# Antibody Fv mutants against a Roseobacteraceae head-tail joining protein

Target (head-tail joining protein, possibly a single domain): MTTVFDGMAGVMAKAFGAPVLYTPKSGEPVTVQAVLREGPIEVAGDDGRAVLILSPTLQVPKNVLPDIARGDLVAAVSAPEKVFLVLNSLPNGSPAADAMLICELELVDD

Starting Fv: VH: EVQLVESGGGLMRPGGSLKLSCAASGFTFKRFIMSWVRQTPEKRLEWVAYISLSGSFIYYADTEKGRFTISRDNAKNTLYLQLSSLKIEDTAMYYCVREGYDGTDPIYWGQGTSVTVSS VL: DIKMTQSPSSMYASLGERVTFTCKASQDISSNVSWFQQRPGKSPKTLIYRATVLLDGVPSRFSGSGSGQDYSLTISSLEYEDMGVYFCLQFKSFIDTFGGGTKLELK

Backbone model:
């Protein structure tokens, strides 16, 4: 349990993330360390108050997936049958969140 | 073959309301993000709104300012756009669009339905 | 938002001529651009995906090129059925934006 000032998003992804398969609309799939959550998460709002996001989300350092866009696919390597569609990115509300991209996801049903 | 057929357009006075429909066929409707795009009389293309696969997540262009409602019925393969508080600047051809992501699933445009708002 | 600039707004050409449309993005879009043709009175139709990929059923006289911020659509030998308006669309980010279009008219 140690904090590292530089690269806080990278430290959080390593400490709390898991392998996620990212499949862009064009180009080759890659596996990255990211936080894929199906349940609610809290993020800081624009006034510093916590905001609860109920949708599935992907949290990933911006420099890891700089080209992530609407229509790309993600799946946890541990549960590859659950494929999620990237819908949108969420506005940043704090300096710590500026280095972390948070995307809204939707499960692709059969 | 992919088909998108819009209906429900017409001539309206300012302040009026219309509901546009888009009947989809030839693809698995529930698997695609759907959107409405309009083309002004000056031929500019503008995104109006898009809607997630299930319909639970909806995104609007800032310009409509809460006057429009997008929805979908995946059981009926139908996309909707409710237009309310119509203004003259809402005059356009409204296209149903299936969003595309690569060469095998390109963006597909419907035939369009015309909305004219005039006093 | 990423702005897409198409110029000129219209152009004139003769049958058989080589015609080139241009589209400039306000930032690098990494070839995330599509080209559409809108014939008079018709809805837009996709010609090119991701800068260079010609869709099935699109005549081989159409081609796309470019990288970074600068992209082009070329008709190698103009045919009468090619009259209409040509649009580019960027899809690099979460917000898609259209170019203003270029109208192609017969000389």
């Amino acid at each position: 349990m140690t904090t590292v000032f530089d690269g806080m998003a990278g430290v959080m992804a390593k400490a709390f993330g898991a392998p996620v398969l990212y499949t862009p609309k064009s180009g080759e799939p890659v596996t990255v360390q990211a936080v894929l959550r199906e349940g609610p998460i809290e993020v800081a709002g624009d006034d510093g108050r916590a905001v609860l996001i109920l949708s599935p989300t992907l949290q990933v350092p911006k420099n890891v997936l700089p080209d992530i866009a609407r229509g790309d696919l993600v799946a946890a390597v541990s549960a590859p049958e659950k494929v999620f569609l990237v819908l949108n990115s969420l506005p940043n509300g704090s300096p710590a969140a500026d280095a972390m991209l948070i995307c809204e996801l939707e499960l692709v049903d059969d | 073959e992919v088909q998108l057929v819009e209906s429900g357009g017409g001539l309206m006075r300012p302040g009026g309301s219309l509901k546009l429909s888009c009947a989809a066929s030839g693809f698995t409707f529930k698997r695609f993000i759907m959107s409405w795009v309009r083309q002004t009389p000056e031929k500019r293309l503008e995104w109006v709104a898009y809607i997630s696969l299930s319909g639970s997540f909806i995104y609007y262009a800032d310009t409509e300012k809460g006057r429009f409602t997008i929805s979908r019925d995946n059981a009926k393969n139908t996309l909707y756009l409710q237009l309310s508080s119509l203004k003259i600047e809402d005059t356009a051809m409204y296209y149903c669009v299936r969003e595309g992501y690569d060469g095998t699933d390109p963006i597909y445009w419907g035939q369009g339905t015309s909305v004219t708002v005039s006093s | 938002d990423i702005k897409m600039t198409q110029s000129p707004s219209s152009m004139y050409a003769s049958l058989g001529e080589r015609v080139t449309f241009t589209c400039k993005a306000s930032q690098d879009i990494s070839s995330n651009v599509s080209w559409f043709q809108q014939r008079p009175g018709k809805s837009p139709k996709t010609l090119i995906y991701r800068a260079t990929v010609l869709l099935d059923g699109v005549p081989s006289r159409f081609s796309g090129s470019g990288s970074g911020q600068d992209y082009s659509l070329t008709i190698s030998s103009l045919e009468y059925e090619d009259m209409g308006v040509y649009f580019c669309l960027q899809f690099k980010s979460f917000i898609d934006t259209f170019g203003g279009g270029t109208k192609l008219e017969l000389k």

The site comprised strand residues 85–89 and 103–106 and nearby loops. Initially, heavy-chain residues surrounded Leu85, Leu87 and Glu106, while both chains met Arg70. H: and L: mark the binder's heavy and light chains, and unprefixed residues are the target's. Numbering is sequential along each chain.

All structures were modelled, and every binding outcome was a prediction from those models rather than a measurement.

## 1. H:p.Gly103Pro

This CDR-H3 mutation was predicted to be harmless, and the starting design stayed in place. Glycine had no consistent target contact, and proline only grazed Lys25. This peripheral position apparently tolerated a stiffer backbone without benefiting.

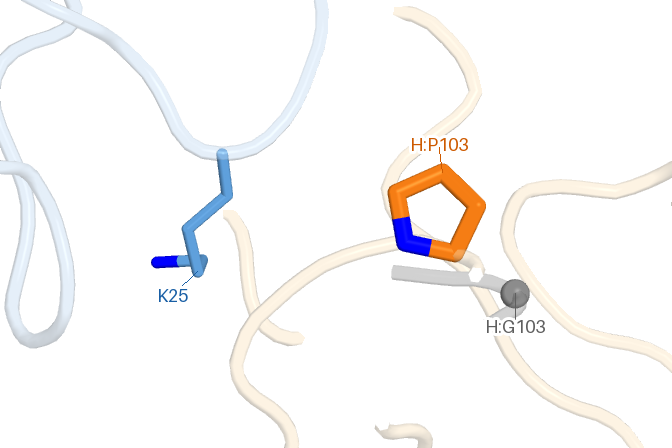
H:p.Gly103Pro near Lys25, with the old side chain gray, the new one orange and target residues blue. Each close-up shows one of several predicted models, with close polar atoms joined by dashes; the text counts only contacts that most of the models share.

## 2. L:p.Phe94Tyr

Tyrosine at this CDR-L3 position was predicted to be harmful and was dropped. Phenylalanine had nestled against Ala69, Arg70 and the strand from Val86 to Ser89. Tyrosine retained only the packing on Asn88 and the backbone hydrogen bond to Arg70, while H:Tyr59 lost its packing on Leu87 and Asn88. The pocket probably could not accommodate the added hydroxyl.

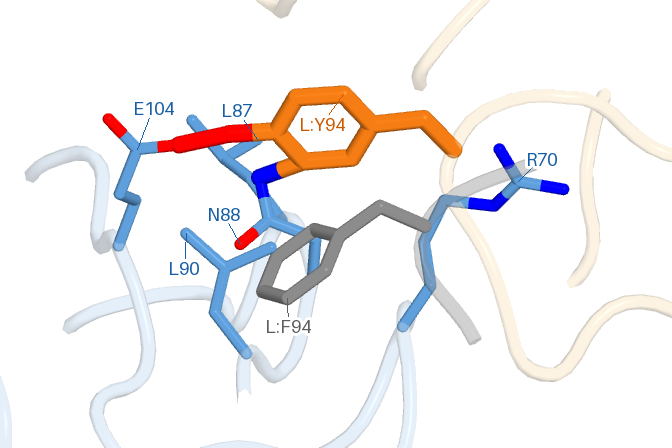
L:p.Phe94Tyr with Arg70, Leu87, Asn88, Leu90 and Glu104, the old binder overlaid on the new pose.

## 3. H:p.Ile33Lys

The prediction for this CDR-H1 mutant was severely harmful, and it was discarded. Isoleucine had rested against Arg70, Leu85 and Leu87. The lysine mutant could not be placed reliably, so its contacts were unknown. Burying a positive charge among leucines and beside an arginine was a plausible cause.

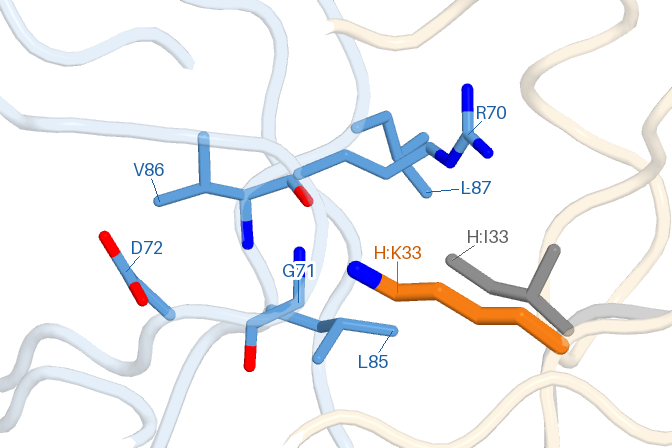
H:p.Ile33Lys overlaid on the earlier pose, with Arg70, Leu85, Leu87 and their neighbours.

## 4. L:p.Phe94Ala

Alanine was predicted to be harmful, so phenylalanine stayed. The backbone bond to Arg70 survived, but the broad packing shrank to Asn88, and H:Tyr50 lost its hydrogen bond to the Leu87 backbone. A methyl group presumably left the pocket underfilled. Together with the tyrosine result, this suggested a close fit around the phenyl ring.

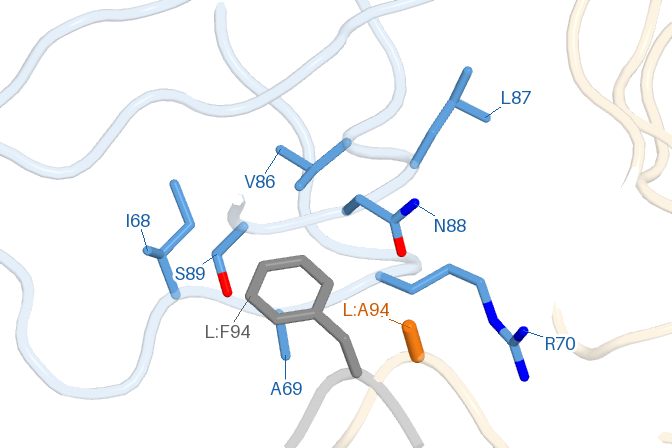
L:p.Phe94Ala with Ile68 to Arg70 and Val86 to Ser89.

## 5. H:p.Asp102Gly

This CDR-H3 mutation was predicted to be helpful and gave the best design so far. Aspartate had only brushed Lys25, whereas glycine formed a main-chain hydrogen bond with Gly71. Removing the side chain may have let the loop settle against the target. The gain came despite losing the H:Arg31 bond to Asp109 and the L:Arg50 packing on Ser26.

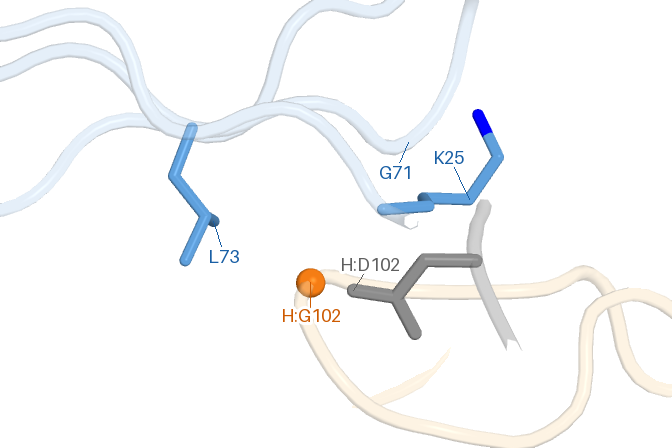
H:p.Asp102Gly with Lys25, Gly71 and Leu73, the old binder overlaid on the new pose.

## 6. H:p.Leu53Phe/H:p.Ser56Tyr

Together, these CDR-H2 mutations were predicted to be very harmful, and neither was kept. H:Phe53 added Leu107 to leucine's packing on Leu85, Glu106 and Val108, but lost the backbone hydrogen bond to Glu106. H:Tyr56, like serine, scarcely reached Glu106, and H:Tyr59 came off Leu87. The extra bulk may have displaced the loop, though neither ring could be blamed individually.

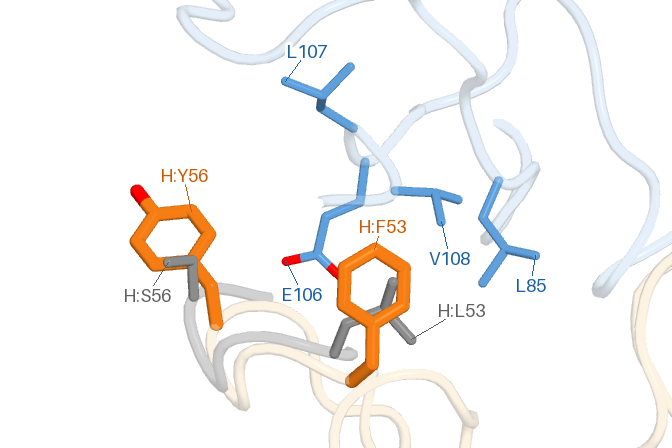
H:p.Leu53Phe/H:p.Ser56Tyr with Leu85, Glu106, Leu107 and Val108.

## 7. L:p.Phe94Ser

Serine was rejected, with a strongly harmful predicted effect. It exchanged all of phenylalanine's packing and the backbone bond to Arg70 for a hydrogen bond to Asn88. H:Ser52 and H:Tyr59 also lost their packing on Leu87. A small polar group seemed a poor substitute for a buried ring.

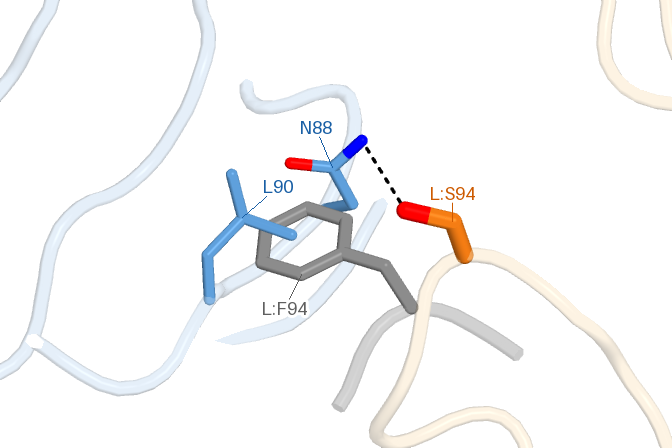
L:p.Phe94Ser with Asn88 and Leu90, the old binder overlaid on the new pose.

## 8. H:p.Phe57Asn/L:p.Ser93Asn

This pair was predicted to be helpful and joined H:Gly102 in the best design so far. In CDR-H2, H:Asn57 gave up phenylalanine's contact with Ser55, stayed against Leu87 and hydrogen-bonded to Glu104. In CDR-L3, where serine had no lasting contact, L:Asn93 bonded to the backbones of Pro66 and Ile68 and made a main-chain bond with Arg70.

Asparagine's amide can donate hydrogen bonds to carboxylates and backbone carbonyls, which probably suited both spots, but the contributions were not separated. H:Ser56 also gained a bond to Glu106, while H:Gly102 lost its bond to Gly71.

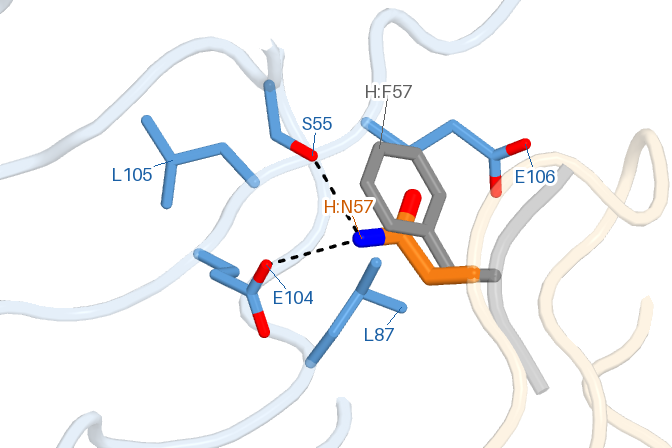
H:p.Phe57Asn with Ser55, Leu87 and Glu104 to Glu106.

## 9. H:p.Tyr101Val/L:p.Asn32Leu

The models predicted this combination to be harmful, and it was set aside. In CDR-H3, H:Val101 kept tyrosine's packing on Leu85 and added Leu73. In CDR-L1, L:Leu32 lay against Asp67, where asparagine had made no regular contact. However, the L:Lys92 salt bridge to Asp67 disappeared, as did hydrogen bonds from L:Asn93 to Pro66 and H:Tyr50 to Arg70. The added nonpolar contact apparently did not repay those polar losses.

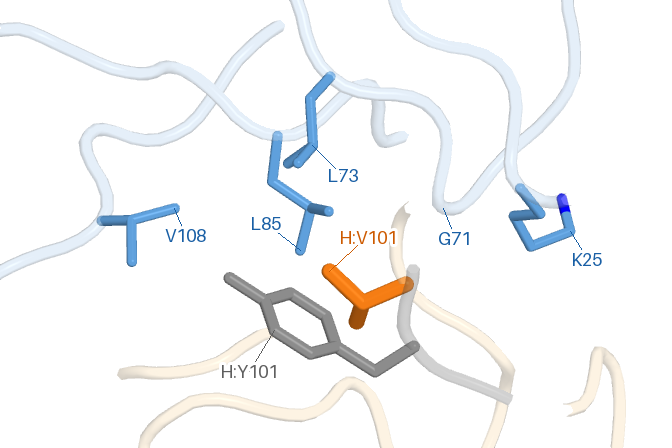
H:p.Tyr101Val with Lys25, Gly71, Leu73, Leu85 and Val108.

## 10. H:p.Gly100Gln/L:p.Val53Phe

Predicted to be harmless but no improvement, this pair was not carried forward. Neither original residue had consistently touched the target. H:Gln100 in CDR-H3 now leaned on Lys25, while L:Phe53 in CDR-L2 remained out of contact. The restored H:Gly102 bond to Gly71 may have helped offset the loss of the H:Glu99 salt bridge to Arg70.

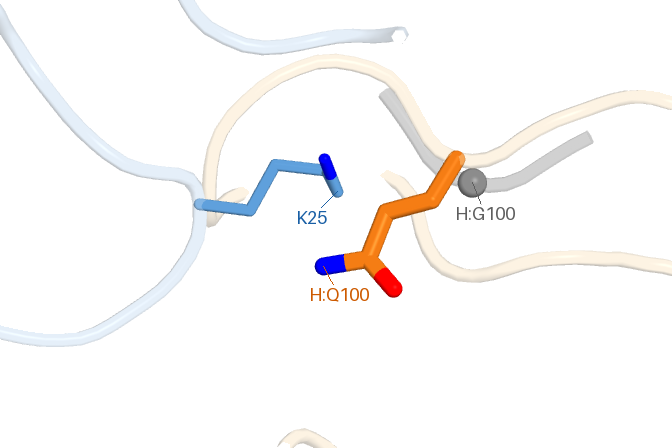
H:p.Gly100Gln beside Lys25.

## 11. H:p.Leu53Gln/H:p.Gly102Ala

This mutant was predicted to be highly harmful and was abandoned. H:Gln53 kept the Leu85 packing and the backbone bond to Glu106, and replaced leucine's packing on Glu106 with another hydrogen bond. H:Ala102 pressed on Leu73, whereas glycine had just skimmed Lys25. Across the interface, L:Asn93 lost its bonds to Pro66 and Ile68. A polar group beside Leu85 or a less flexible CDR-H3 could have been responsible, but the local contacts did not explain so large a drop.

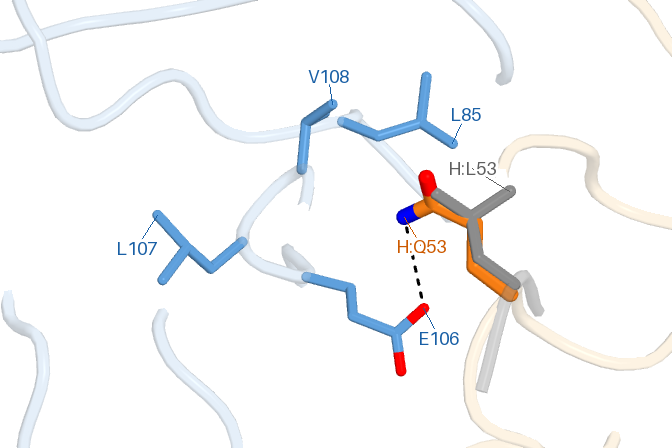
H:p.Leu53Gln with Leu85, Glu106, Leu107 and Val108.

## 12. H:p.Lys30Val

Valine at this CDR-H1 position was predicted to be very harmful, so lysine remained. Lysine had hydrogen-bonded to the backbone of Asp110, while the short, nonpolar valine made no stable contact. L:Asn93 again lost its bonds to Pro66 and Ile68, and L:Phe94 came off Ile68. These distant changes suggested that lysine helped hold the whole Fv in position.

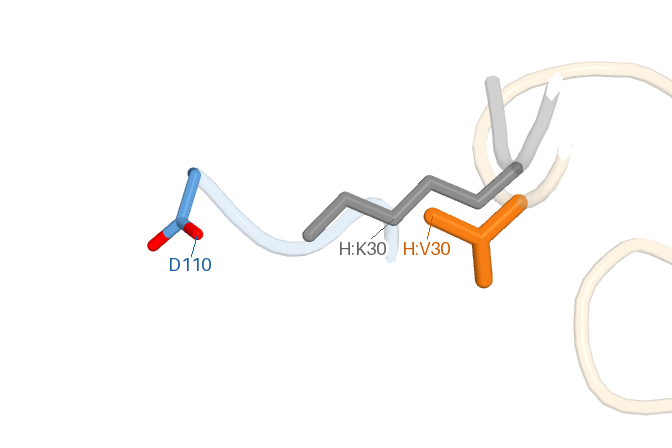
H:p.Lys30Val near Asp110.

## 13. H:p.Tyr101Ile/L:p.Phe94Arg

A harmful effect was predicted for this pair, and the best design so far stood. H:Ile101 packed on Leu85 as tyrosine had. L:Arg94 gave up phenylalanine's pocket contacts and backbone bond, instead lying against Leu90 and forming a salt bridge with Glu104. H:Tyr59 lost its packing on Leu87 and Asn88. Given the single mutants at L:94, the vacated pocket was the likelier cause.

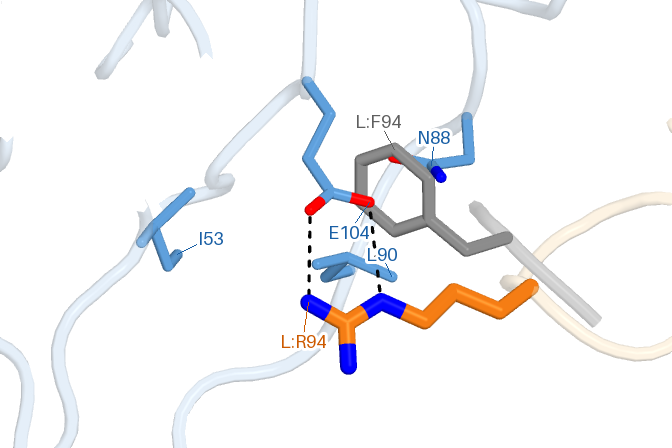
L:p.Phe94Arg with Ile53, Asn88, Leu90 and Glu104, the old binder overlaid on the new pose.

## 14. H:p.Tyr50Pro/H:p.Ser52Ala

These CDR-H2 mutations were jointly predicted to be harmful and were not adopted. H:Pro50 still packed on Arg70 but lacked tyrosine's hydrogen bonds to Arg70 and the Leu87 backbone. H:Ala52 stayed on Leu87 without serine's bond to Glu106, and H:Ser56 lost its Glu106 bond too. Removing both hydroxyls probably weakened this polar network, and proline may also have distorted the backbone.

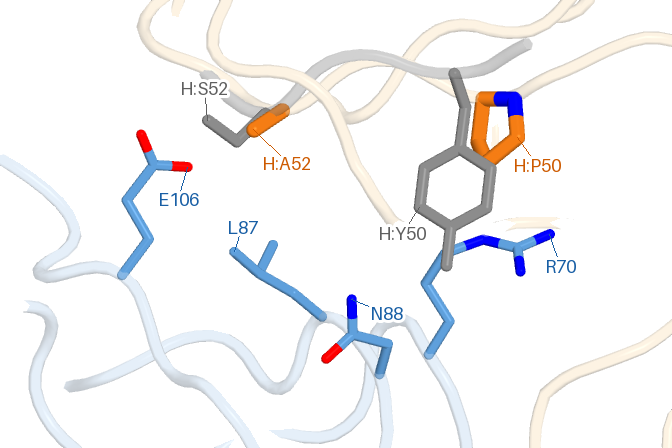
H:p.Tyr50Pro/H:p.Ser52Ala with Arg70, Leu87, Asn88 and Glu106.

## 15. H:p.Ser52Arg/H:p.Tyr59Phe

This CDR-H2 pair was predicted to be severely harmful and was discarded. H:Ser52 had touched Leu87 and bonded to Glu106, while H:Tyr59 had covered Leu87 and Asn88 and bonded to Glu104. No dependable binding arrangement emerged for the mutant. Arginine may have been too large despite the nearby acids, and phenylalanine lacked the hydroxyl needed to bond to Glu104, but both explanations remained tentative.

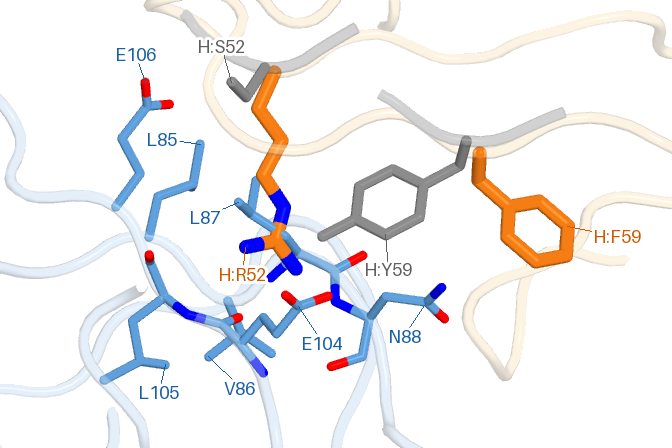
H:p.Ser52Arg/H:p.Tyr59Phe overlaid on the earlier pose, with Leu85 to Asn88 and Glu104 to Glu106.

## Final design

The best design overall was mutant 8, carrying H:p.Phe57Asn/H:p.Asp102Gly/L:p.Ser93Asn. Its predicted binding was far better than that of the starting Fv, with moderate confidence in the modelled interface.

Final Fv: VH: EVQLVESGGGLMRPGGSLKLSCAASGFTFKRFIMSWVRQTPEKRLEWVAYISLSGSNIYYADTEKGRFTISRDNAKNTLYLQLSSLKIEDTAMYYCVREGYGGTDPIYWGQGTSVTVSS VL: DIKMTQSPSSMYASLGERVTFTCKASQDISSNVSWFQQRPGKSPKTLIYRATVLLDGVPSRFSGSGSGQDYSLTISSLEYEDMGVYFCLQFKNFIDTFGGGTKLELK

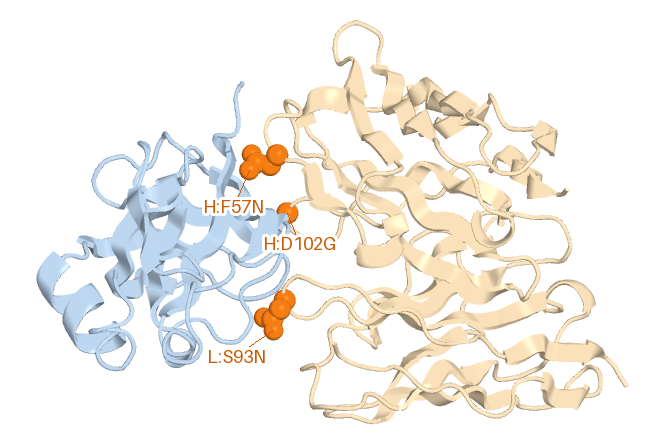
The final complex, with the target pale blue, the binder pale orange and side chains differing from the start as orange spheres.

## What the target wanted from a binder

The predictions favored a closely fitted nonpolar core: phenylalanine at L:94, between the Ile68–Arg70 loop and the Val86–Ser89 strand, and isoleucine at H:33, over Leu85 and Leu87. Leucine at H:53 was also preferred, although it was only replaced in double mutants.

Around that core, they favored lysine at H:30 to reach Asp110, glycine at H:102, and the asparagines at H:57 and L:93, which bonded to Glu104 and the Pro66–Arg70 backbone. Paired mutations also supported keeping the hydroxyls of H:Tyr50, H:Ser52 and H:Tyr59 facing Arg70, Glu106 and Glu104, respectively.

The predictions disfavored a positive charge at H:33, every tested replacement of L:Phe94, added bulk in CDR-H2, and new packing that came at the expense of established hydrogen bonds. Changes at H:100, H:103 and L:53 were tolerated but brought no predicted gain.